A tryptophan on a β-strand, directly after another in the preceding loop, is the most distinctive residue of this site on a sensor histidine kinase from Streptomyces abikoensis. The strands around it present histidines and charged side chains. All structures and binding effects described here came from computer prediction, not experiment.

The target sequence: MGSTSADPPATPDEHTDCRWQERRRVARDLHDHIGGALATARRLLVECGPGVDDPGRLAAAQVFLHEAEDHLRGLLGELVTATELPPLGEAIEGFAAEAAPPGLDVTVKITGNENLVATAHRRALFLAVREALRNTFEHAGASRVAVSVRTTRWWVHAAVEDDGRGFDPERATDGEGRPARGVASMTQRVEDIGGKLTIESSPVDGTRVDMHLPLRPRT

The starting design, a 64-residue minibinder: RRLRRLLQRLLRRRRRDEEMSDEEMAALAMKQLDEYFDENEDENDDGETEEEYEMLEDILYPNQ

Here is the predicted structure of the unmutated complex.
Amino acid sequence: MGSTSADPPATPDEHTDCRWQERRRVARDLHDHIGGALATARRLLVECGPGVDDPGRLAAAQVFLHEAEDHLRGLLGELVTATELPPLGEAIEGFAAEAAPPGLDVTVKITGNENLVATAHRRALFLAVREALRNTFEHAGASRVAVSVRTTRWWVHAAVEDDGRGFDPERATDGEGRPARGVASMTQRVEDIGGKLTIESSPVDGTRVDMHLPLRPRT
Amino acid sequence: RRLRRLLQRLLRRRRRDEEMSDEEMAALAMKQLDEYFDENEDENDDGETEEEYEMLEDILYPNQ
């Protein structure tokens, strides 16, 4: 019974290609990043042998397991956000409640009617804000971070500003030579929906990420 | 109340300062807009005009 393509899908969904591409992306990411990291960690642990611990090999295995866990968390977060997004203030405050370090003062100000923004665009803005907040939580050493999202009938302007130690954007690489703190990912998310993202950061003034999205088509 | 004046200053600054990159200009504009709306909360009412929208678009998306 080697039927190959005799029966096309019965679904009328015009976006079936997008859902299929996302499933393939998730499957590839799981295979390439989580499966590989788990296999490497398992191999390192097996090579330690019973009753003999190699502290360097154990630490390496823990790094690979941590990396797999982080990637899985990211993928699950993307899937949840893709299918359901509460109001932006609730979503942002919920992430901060889960992830903010103790003692960090997080404020969130949402103004305007966010329903003017298409659901996919609100999702992209949330993911960019979340990444900016994660950078603050994990890297800035800040005592305060402020998030604002202002929606008018013409545009959305979102900002994340912290009072932490910052970084030099022109030298912004981490110790592994890639752009620090997810800058390329945040920028791409906003530019993919027609917006603009800017970052100002310095050791003296902390970090400010701004996002702008026009809501009117160009004439 | 004074959004048009702010945007006019930003456009004049871009014309005058040819060493400022488009990205630097966009970052300056976004920061000044945020400060403007913080200081003028009683005028944050969606009263922006089409002219102000076009001025901001010219600043943030200069080759479009």

The binder met the target through its second and third helices and their adjoining loops. Each round made replacements in the current lead, the best binder so far, beginning with this one.

Round 1 combined Leu28→Phe and Lys31→Glu in the second helix. Both old residues grazed the target's Glu200, and Lys31 also brushed Arg208 and Asp210. The variant was predicted to bind far more weakly than the starting design. It could not be placed reliably on the target. A new negative charge near Glu200 and Asp210 may have been unwelcome, but the bulkier phenylalanine could also have been responsible.

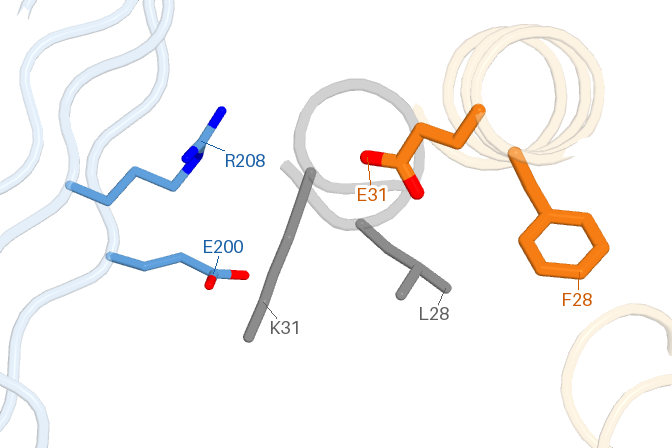
Lys31→Glu and Leu28→Phe overlaid on the earlier pose near the target's Glu200 and Arg208, with old side chains gray, new ones orange and target residues blue. Each close-up shows one of several predicted models, with close polar atoms joined by dashes; the text goes by what most predictions agree on, which may be fewer bonds.

Round 2 tried Glu23→Gln in the same helix, where the glutamate only skimmed the target's Thr198. Modelling suggested much poorer binding. No dependable pose emerged, and so faint an original contact did not explain the loss.

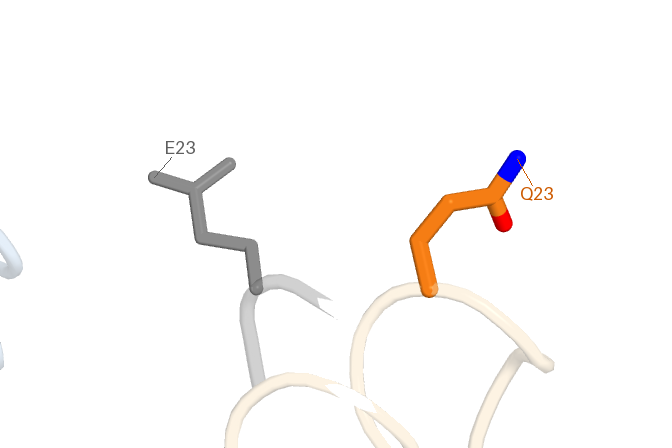
Glu23→Gln overlaid on the earlier pose, with no target residue near enough to draw.

Round 3 paired Leu60→Arg with Tyr61→Val. Leu60, in the third helix, rested on the target's His212. Tyr61, just beyond that helix, lay against Gly195, Lys196, His212 and Pro214, hydrogen-bonding to His212 and to the backbones of Lys196 and His212. Predicted binding moved sharply downward, and the variant's position was uncertain. Valine has neither tyrosine's reach nor its hydroxyl, and arginine brought positive charge near the target's Lys196, so either could have hurt.

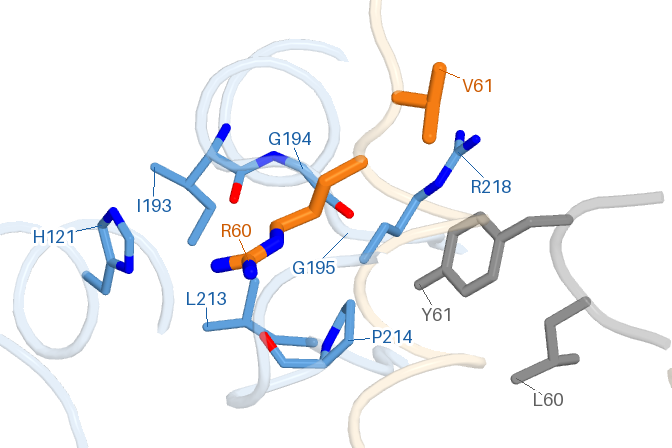
Tyr61→Val and Leu60→Arg overlaid on the earlier pose near the target's Gly194, Gly195, Pro214 and Arg218.

Round 4 made Met30→Ala and Glu57→Gln. From the second helix, Met30 spread over the target's Lys196, Thr198, Asp210, Met211 and His212, while Glu57 in the third leaned on Arg218. The variant's computed binding trailed that of the current lead. Its pose was unresolved. Alanine would leave much of methionine's footprint uncovered, though the two replacements were not tested apart.

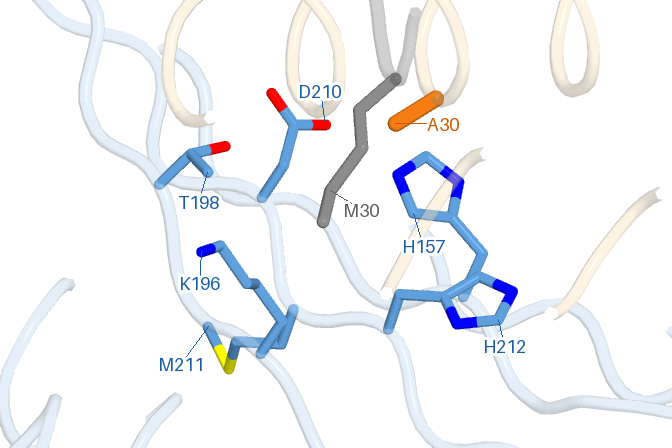
Met30→Ala with the target's Lys196, Thr198, Asp210, Met211 and His212.

Round 5 joined Asp34→Asn to Glu57→Asp. Asp34, in the second helix, formed salt bridges with the target's Arg150 and Arg208 and touched His157, with the like-charged Glu161 nearby. Glu57 still leaned on Arg218. As a result of the pair, predicted affinity fell steeply, and no trustworthy pose was found. Asparagine cannot make salt bridges and aspartate has less reach than glutamate, but their separate costs remained unknown.

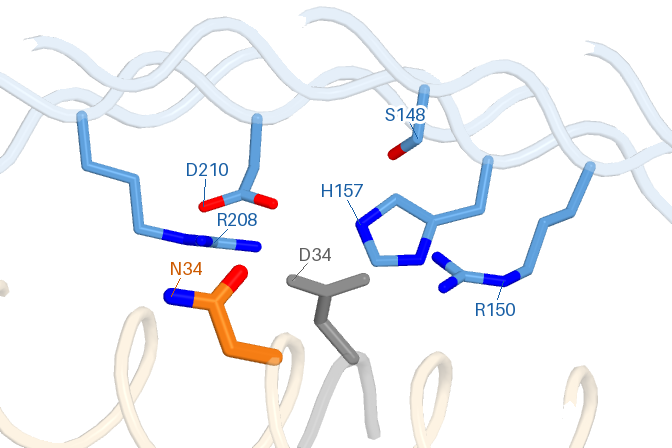
Asp34→Asn overlaid on the earlier pose near the target's Arg150, His157 and Arg208.

Round 6 tested Tyr61→Asn alone, replacing the ring that lay among the target's Gly195, Lys196, His212 and Pro214. Against the current lead, the variant was expected to bind far more weakly. It had no settled placement. Asparagine can hydrogen-bond, but was probably too short and polar to stand in for the aromatic ring.

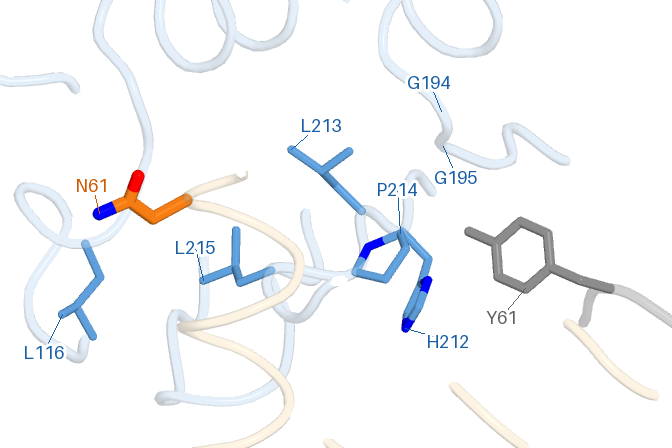
Tyr61→Asn overlaid on the earlier pose near the target's Gly195, His212 and Pro214.

Round 7 introduced Asp45→Pro in the loop between the second and third helices, where the aspartate had no steady contact with the target. The calculation suggested better binding, and the variant became the current lead. Pro45 settled against the target's Thr152. The binder's Asp46 gained a hydrogen bond to the backbone of Arg153, and its Ala26 came to touch Lys196. Proline restricts its own backbone, so it may have held this loop in a shape that suited the target.

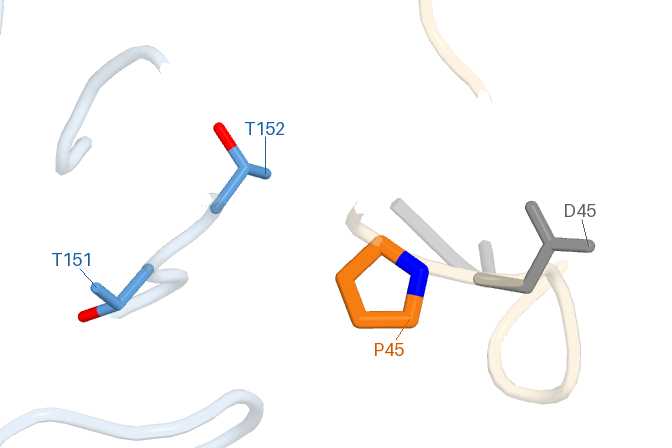
Asp45→Pro beside the target's Thr151 and Thr152.

Round 8 made Ala26→Gln at that second-helix contact with the target's Lys196. Per the model, binding moved a long way downward, with no reliable pose. The helix probably sat too close to the target here to accept a long polar side chain.

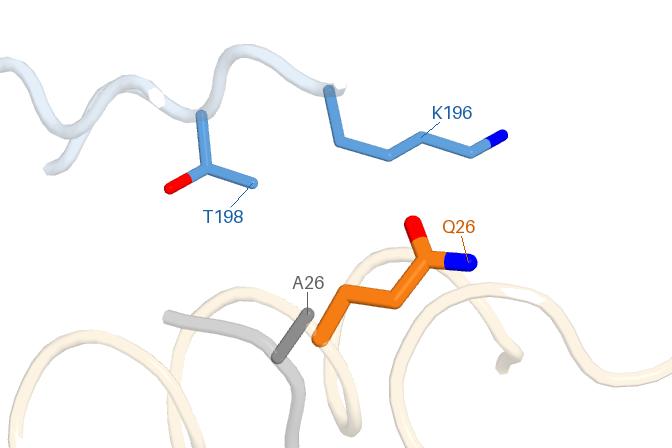
Ala26→Gln beside the target's Lys196 and Thr198.

Round 9 combined Glu23→Gln with Glu57→Met. In the current lead, Glu23 formed a salt bridge with the target's Lys196, and Glu57 lay against Arg218. The variant's predicted binding far surpassed that of the lead, and both replacements were carried forward.

Gln23 hydrogen-bonded to the backbone of the target's Leu197, Met57 touched Pro214 as well as Arg218, and the binder's Tyr61 gained a backbone hydrogen bond to Arg218. Methionine plausibly suited the proline ring and the hydrocarbon stem of the arginine. Yet it was never tested alone, and although Glu23→Gln had fared badly in round 2, that was in a different background. The credit therefore belonged to the pair.

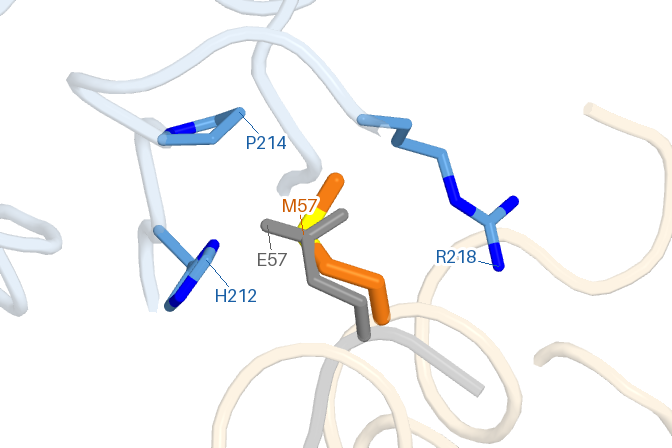
Glu57→Met with the target's His212, Pro214 and Arg218.

Round 10 tried Gln23→Leu, replacing the glutamine that hydrogen-bonded to the target's Leu197 backbone. Computed affinity held about level, and the lead kept Gln23. Leucine only brushed Leu197 and Thr198, while the binder's Leu60 gained a backbone hydrogen bond to Lys196. The glutamine's bond was apparently dispensable, or its loss was offset.

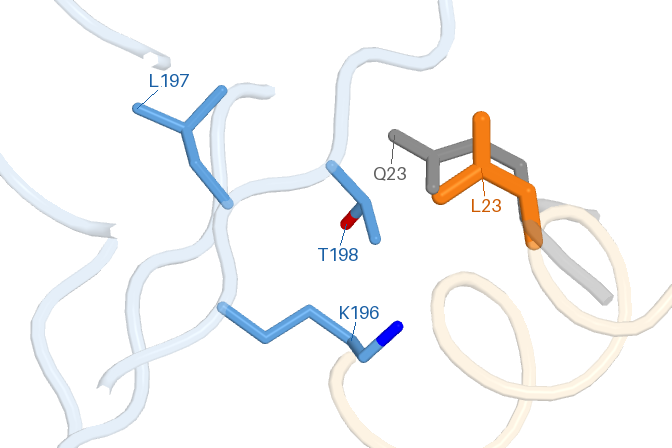
Gln23→Leu near the target's Lys196, Leu197 and Thr198.

Round 11 made Glu48→Ala in the connecting loop. Glu48 touched the target's Trp154 and Trp155, hydrogen-bonding to the first through its backbone and to the second through its side chain. The variant was predicted to bind more tightly and became the current lead. Alanine kept the backbone bond to Trp154 and contact with Trp155. Removing a flexible, charged group from beside the rings may have been worth more than the lost side-chain bond.

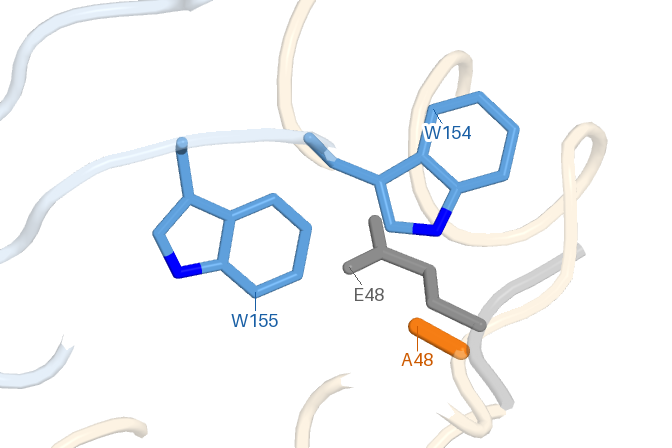
Glu48→Ala against the target's Trp154 and Trp155.

Round 12 tested Tyr61→Ser. The tyrosine still lay among the target's Gly195, Lys196, His212 and Pro214, and now had its backbone bond to Arg218. Modelling suggested far poorer binding and left the pose in doubt. Serine retains a hydroxyl but cannot hold it out as far. Together with the valine and asparagine variants, this pointed to a need for the ring's size and reach.

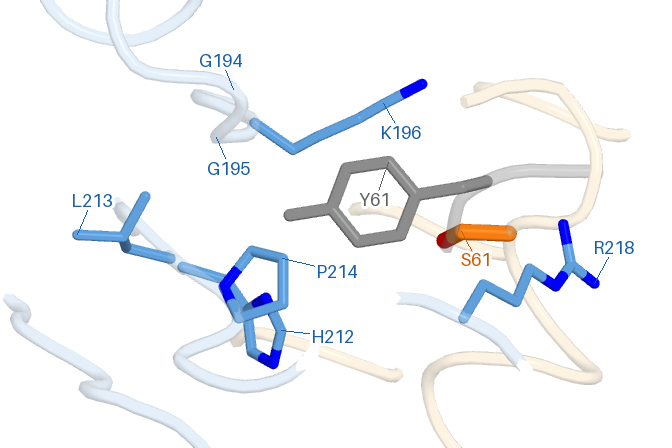
Tyr61→Ser overlaid on the earlier pose near the target's Gly195, Lys196, His212, Pro214 and Arg218.

Round 13 tried Asp34→Met, replacing the residue that formed salt bridges with the target's Arg150 and Arg208. Predicted binding moved neither clearly up nor down, so Asp34 stayed. Met34 lay against the target's Ser148 and His157, and the binder's Met30 picked up contact with Lys196. Added packing seemed to compensate for the salt bridges, something the shorter asparagine of round 5 may have been unable to do.

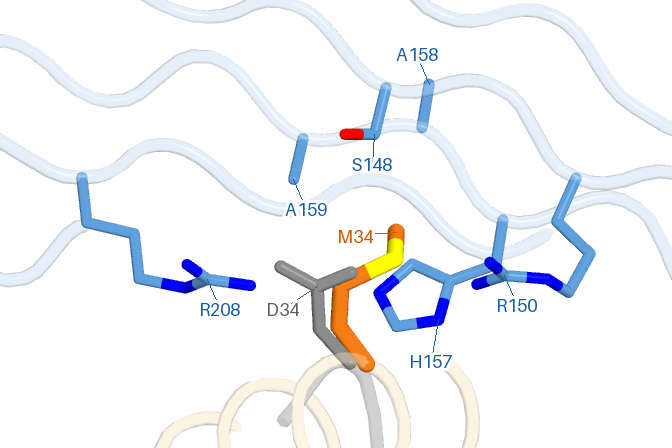
Asp34→Met among the target's Ser148, Arg150, His157 and Arg208.

Round 14 made Asp46→Thr in the connecting loop, where the aspartate hydrogen-bonded to the backbone of the target's Arg153. The variant's computed binding fell far short of the current lead's, and it could not be positioned with confidence. Threonine, branched and uncharged, probably could not reproduce that bond or the loop shape supporting it.

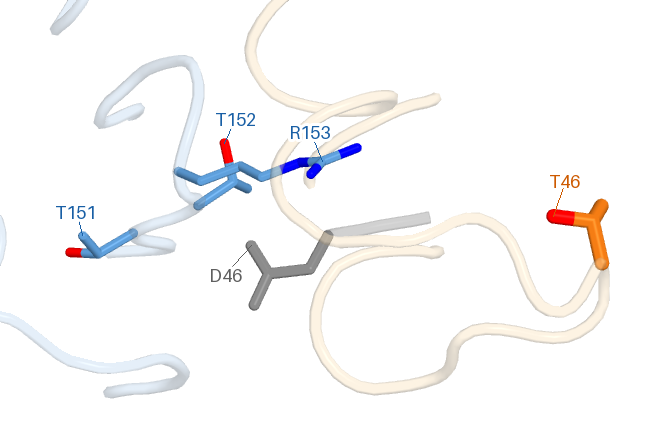
Asp46→Thr overlaid on the earlier pose near the target's Thr151, Thr152 and Arg153.

Round 15 introduced Asn63→Gly in the binder's tail, at a residue with no lasting contact with the target. Predicted affinity held roughly steady, and the replacement was not kept. Glycine made no stable contact either, as would be expected for a position outside the interface.

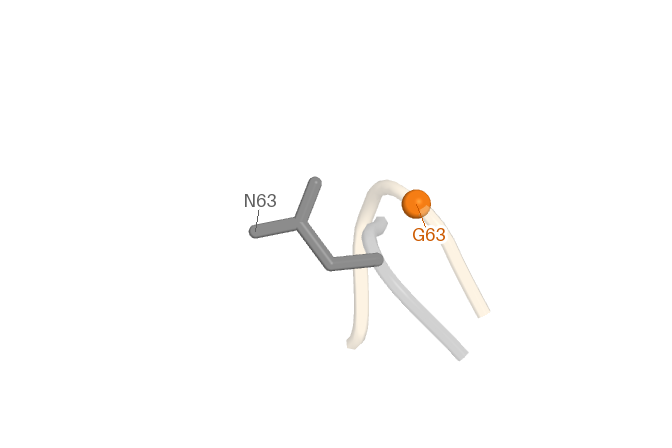
Asn63→Gly, with no target residue near enough to draw.

Round 16 paired Asp34→Met with Leu56→Tyr. Asp34 held its salt bridges to the target's Arg150 and Arg208, and Leu56, in the third helix, rested on Trp155. The variant was predicted to bind far more weakly than the current lead.

Met34 now lay against the target's Trp155 and His157, while Tyr56 touched Trp155 and His212 and hydrogen-bonded to the latter. The binder's Phe37 and Pro45 also reached Trp155, but its Met30, Lys31 and Leu33 lost contact with His157, Arg208 and Trp155, respectively. Since Met34 alone had been tolerated, the two larger side chains may have competed for room around the tryptophan and shifted the second helix.

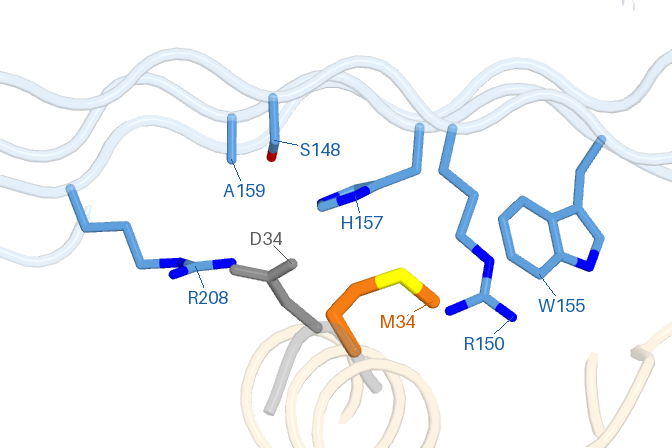
Asp34→Met with the target's Arg150, Trp155, His157 and Arg208.

Round 17 combined Gly47→Asp with Leu56→Tyr. Gly47, in the connecting loop, had no steady target contact, and Leu56 rested on the target's Trp155. The prediction suggested better binding, and both replacements entered the lead.

Tyr56 spanned Trp155 and His212, while Asp47 made no lasting contact. The binder's Asp34 gained packing against His157 and lost it against Arg208, though the salt bridge remained, and its Leu33 left His157. An aromatic ring plausibly suited the two target rings when position 34 stayed small, but Asp47 could also have helped by shaping the loop.

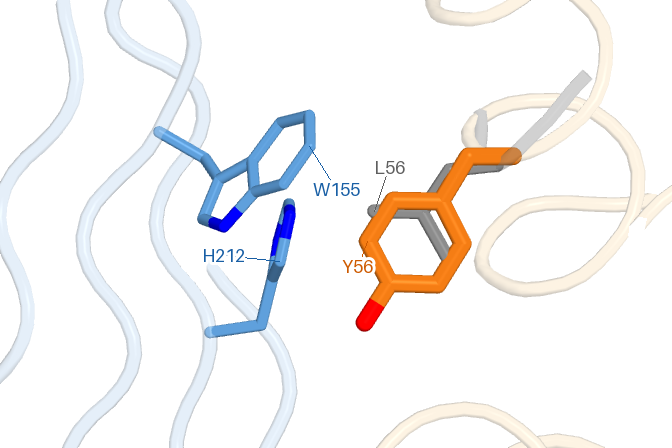
Leu56→Tyr with the target's Trp155 and His212.

That variant was the best overall, with a confidently modelled interface and far better predicted binding than the start. It carried Glu23→Gln, Asp45→Pro, Gly47→Asp, Glu48→Ala, Leu56→Tyr and Glu57→Met.

Its sequence: RRLRRLLQRLLRRRRRDEEMSDQEMAALAMKQLDEYFDENEDENPDDATEEEYEMYMDILYPNQ

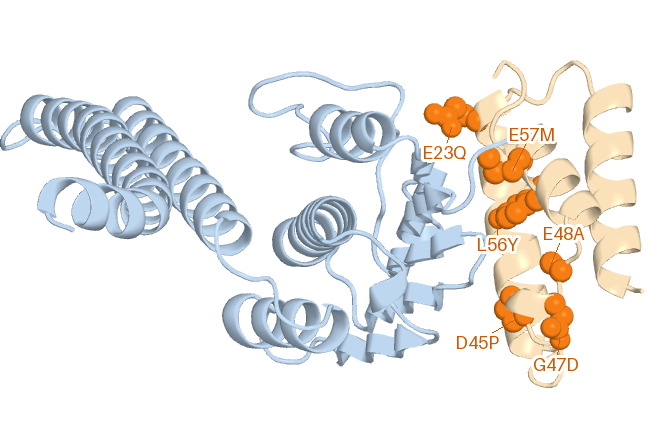
The whole final complex, with the target pale blue, the binder pale orange and side chains that differ from the start as orange spheres.

The predictions favored a binder that kept Tyr61 against the target's Gly195, Lys196, His212 and Pro214, and Asp46 bonded to the target's Arg153 backbone. In the binder's connecting loop, they favored proline at 45, beside the target's Thr152, and alanine at 48, by the tryptophan pair. In its second helix, they favored a small residue at 26 and probably methionine at 30, with Asp34 facing the target's arginines, although methionine could substitute there while Leu56 remained. In its third helix, Tyr56 and Met57 covered the target's Trp155, His212, Pro214 and Arg218, each supported only as part of a pair.

The predictions disfavored shrinking the binder's Tyr61, putting glutamine at 26 or threonine at 46, and combining Met34 with Tyr56.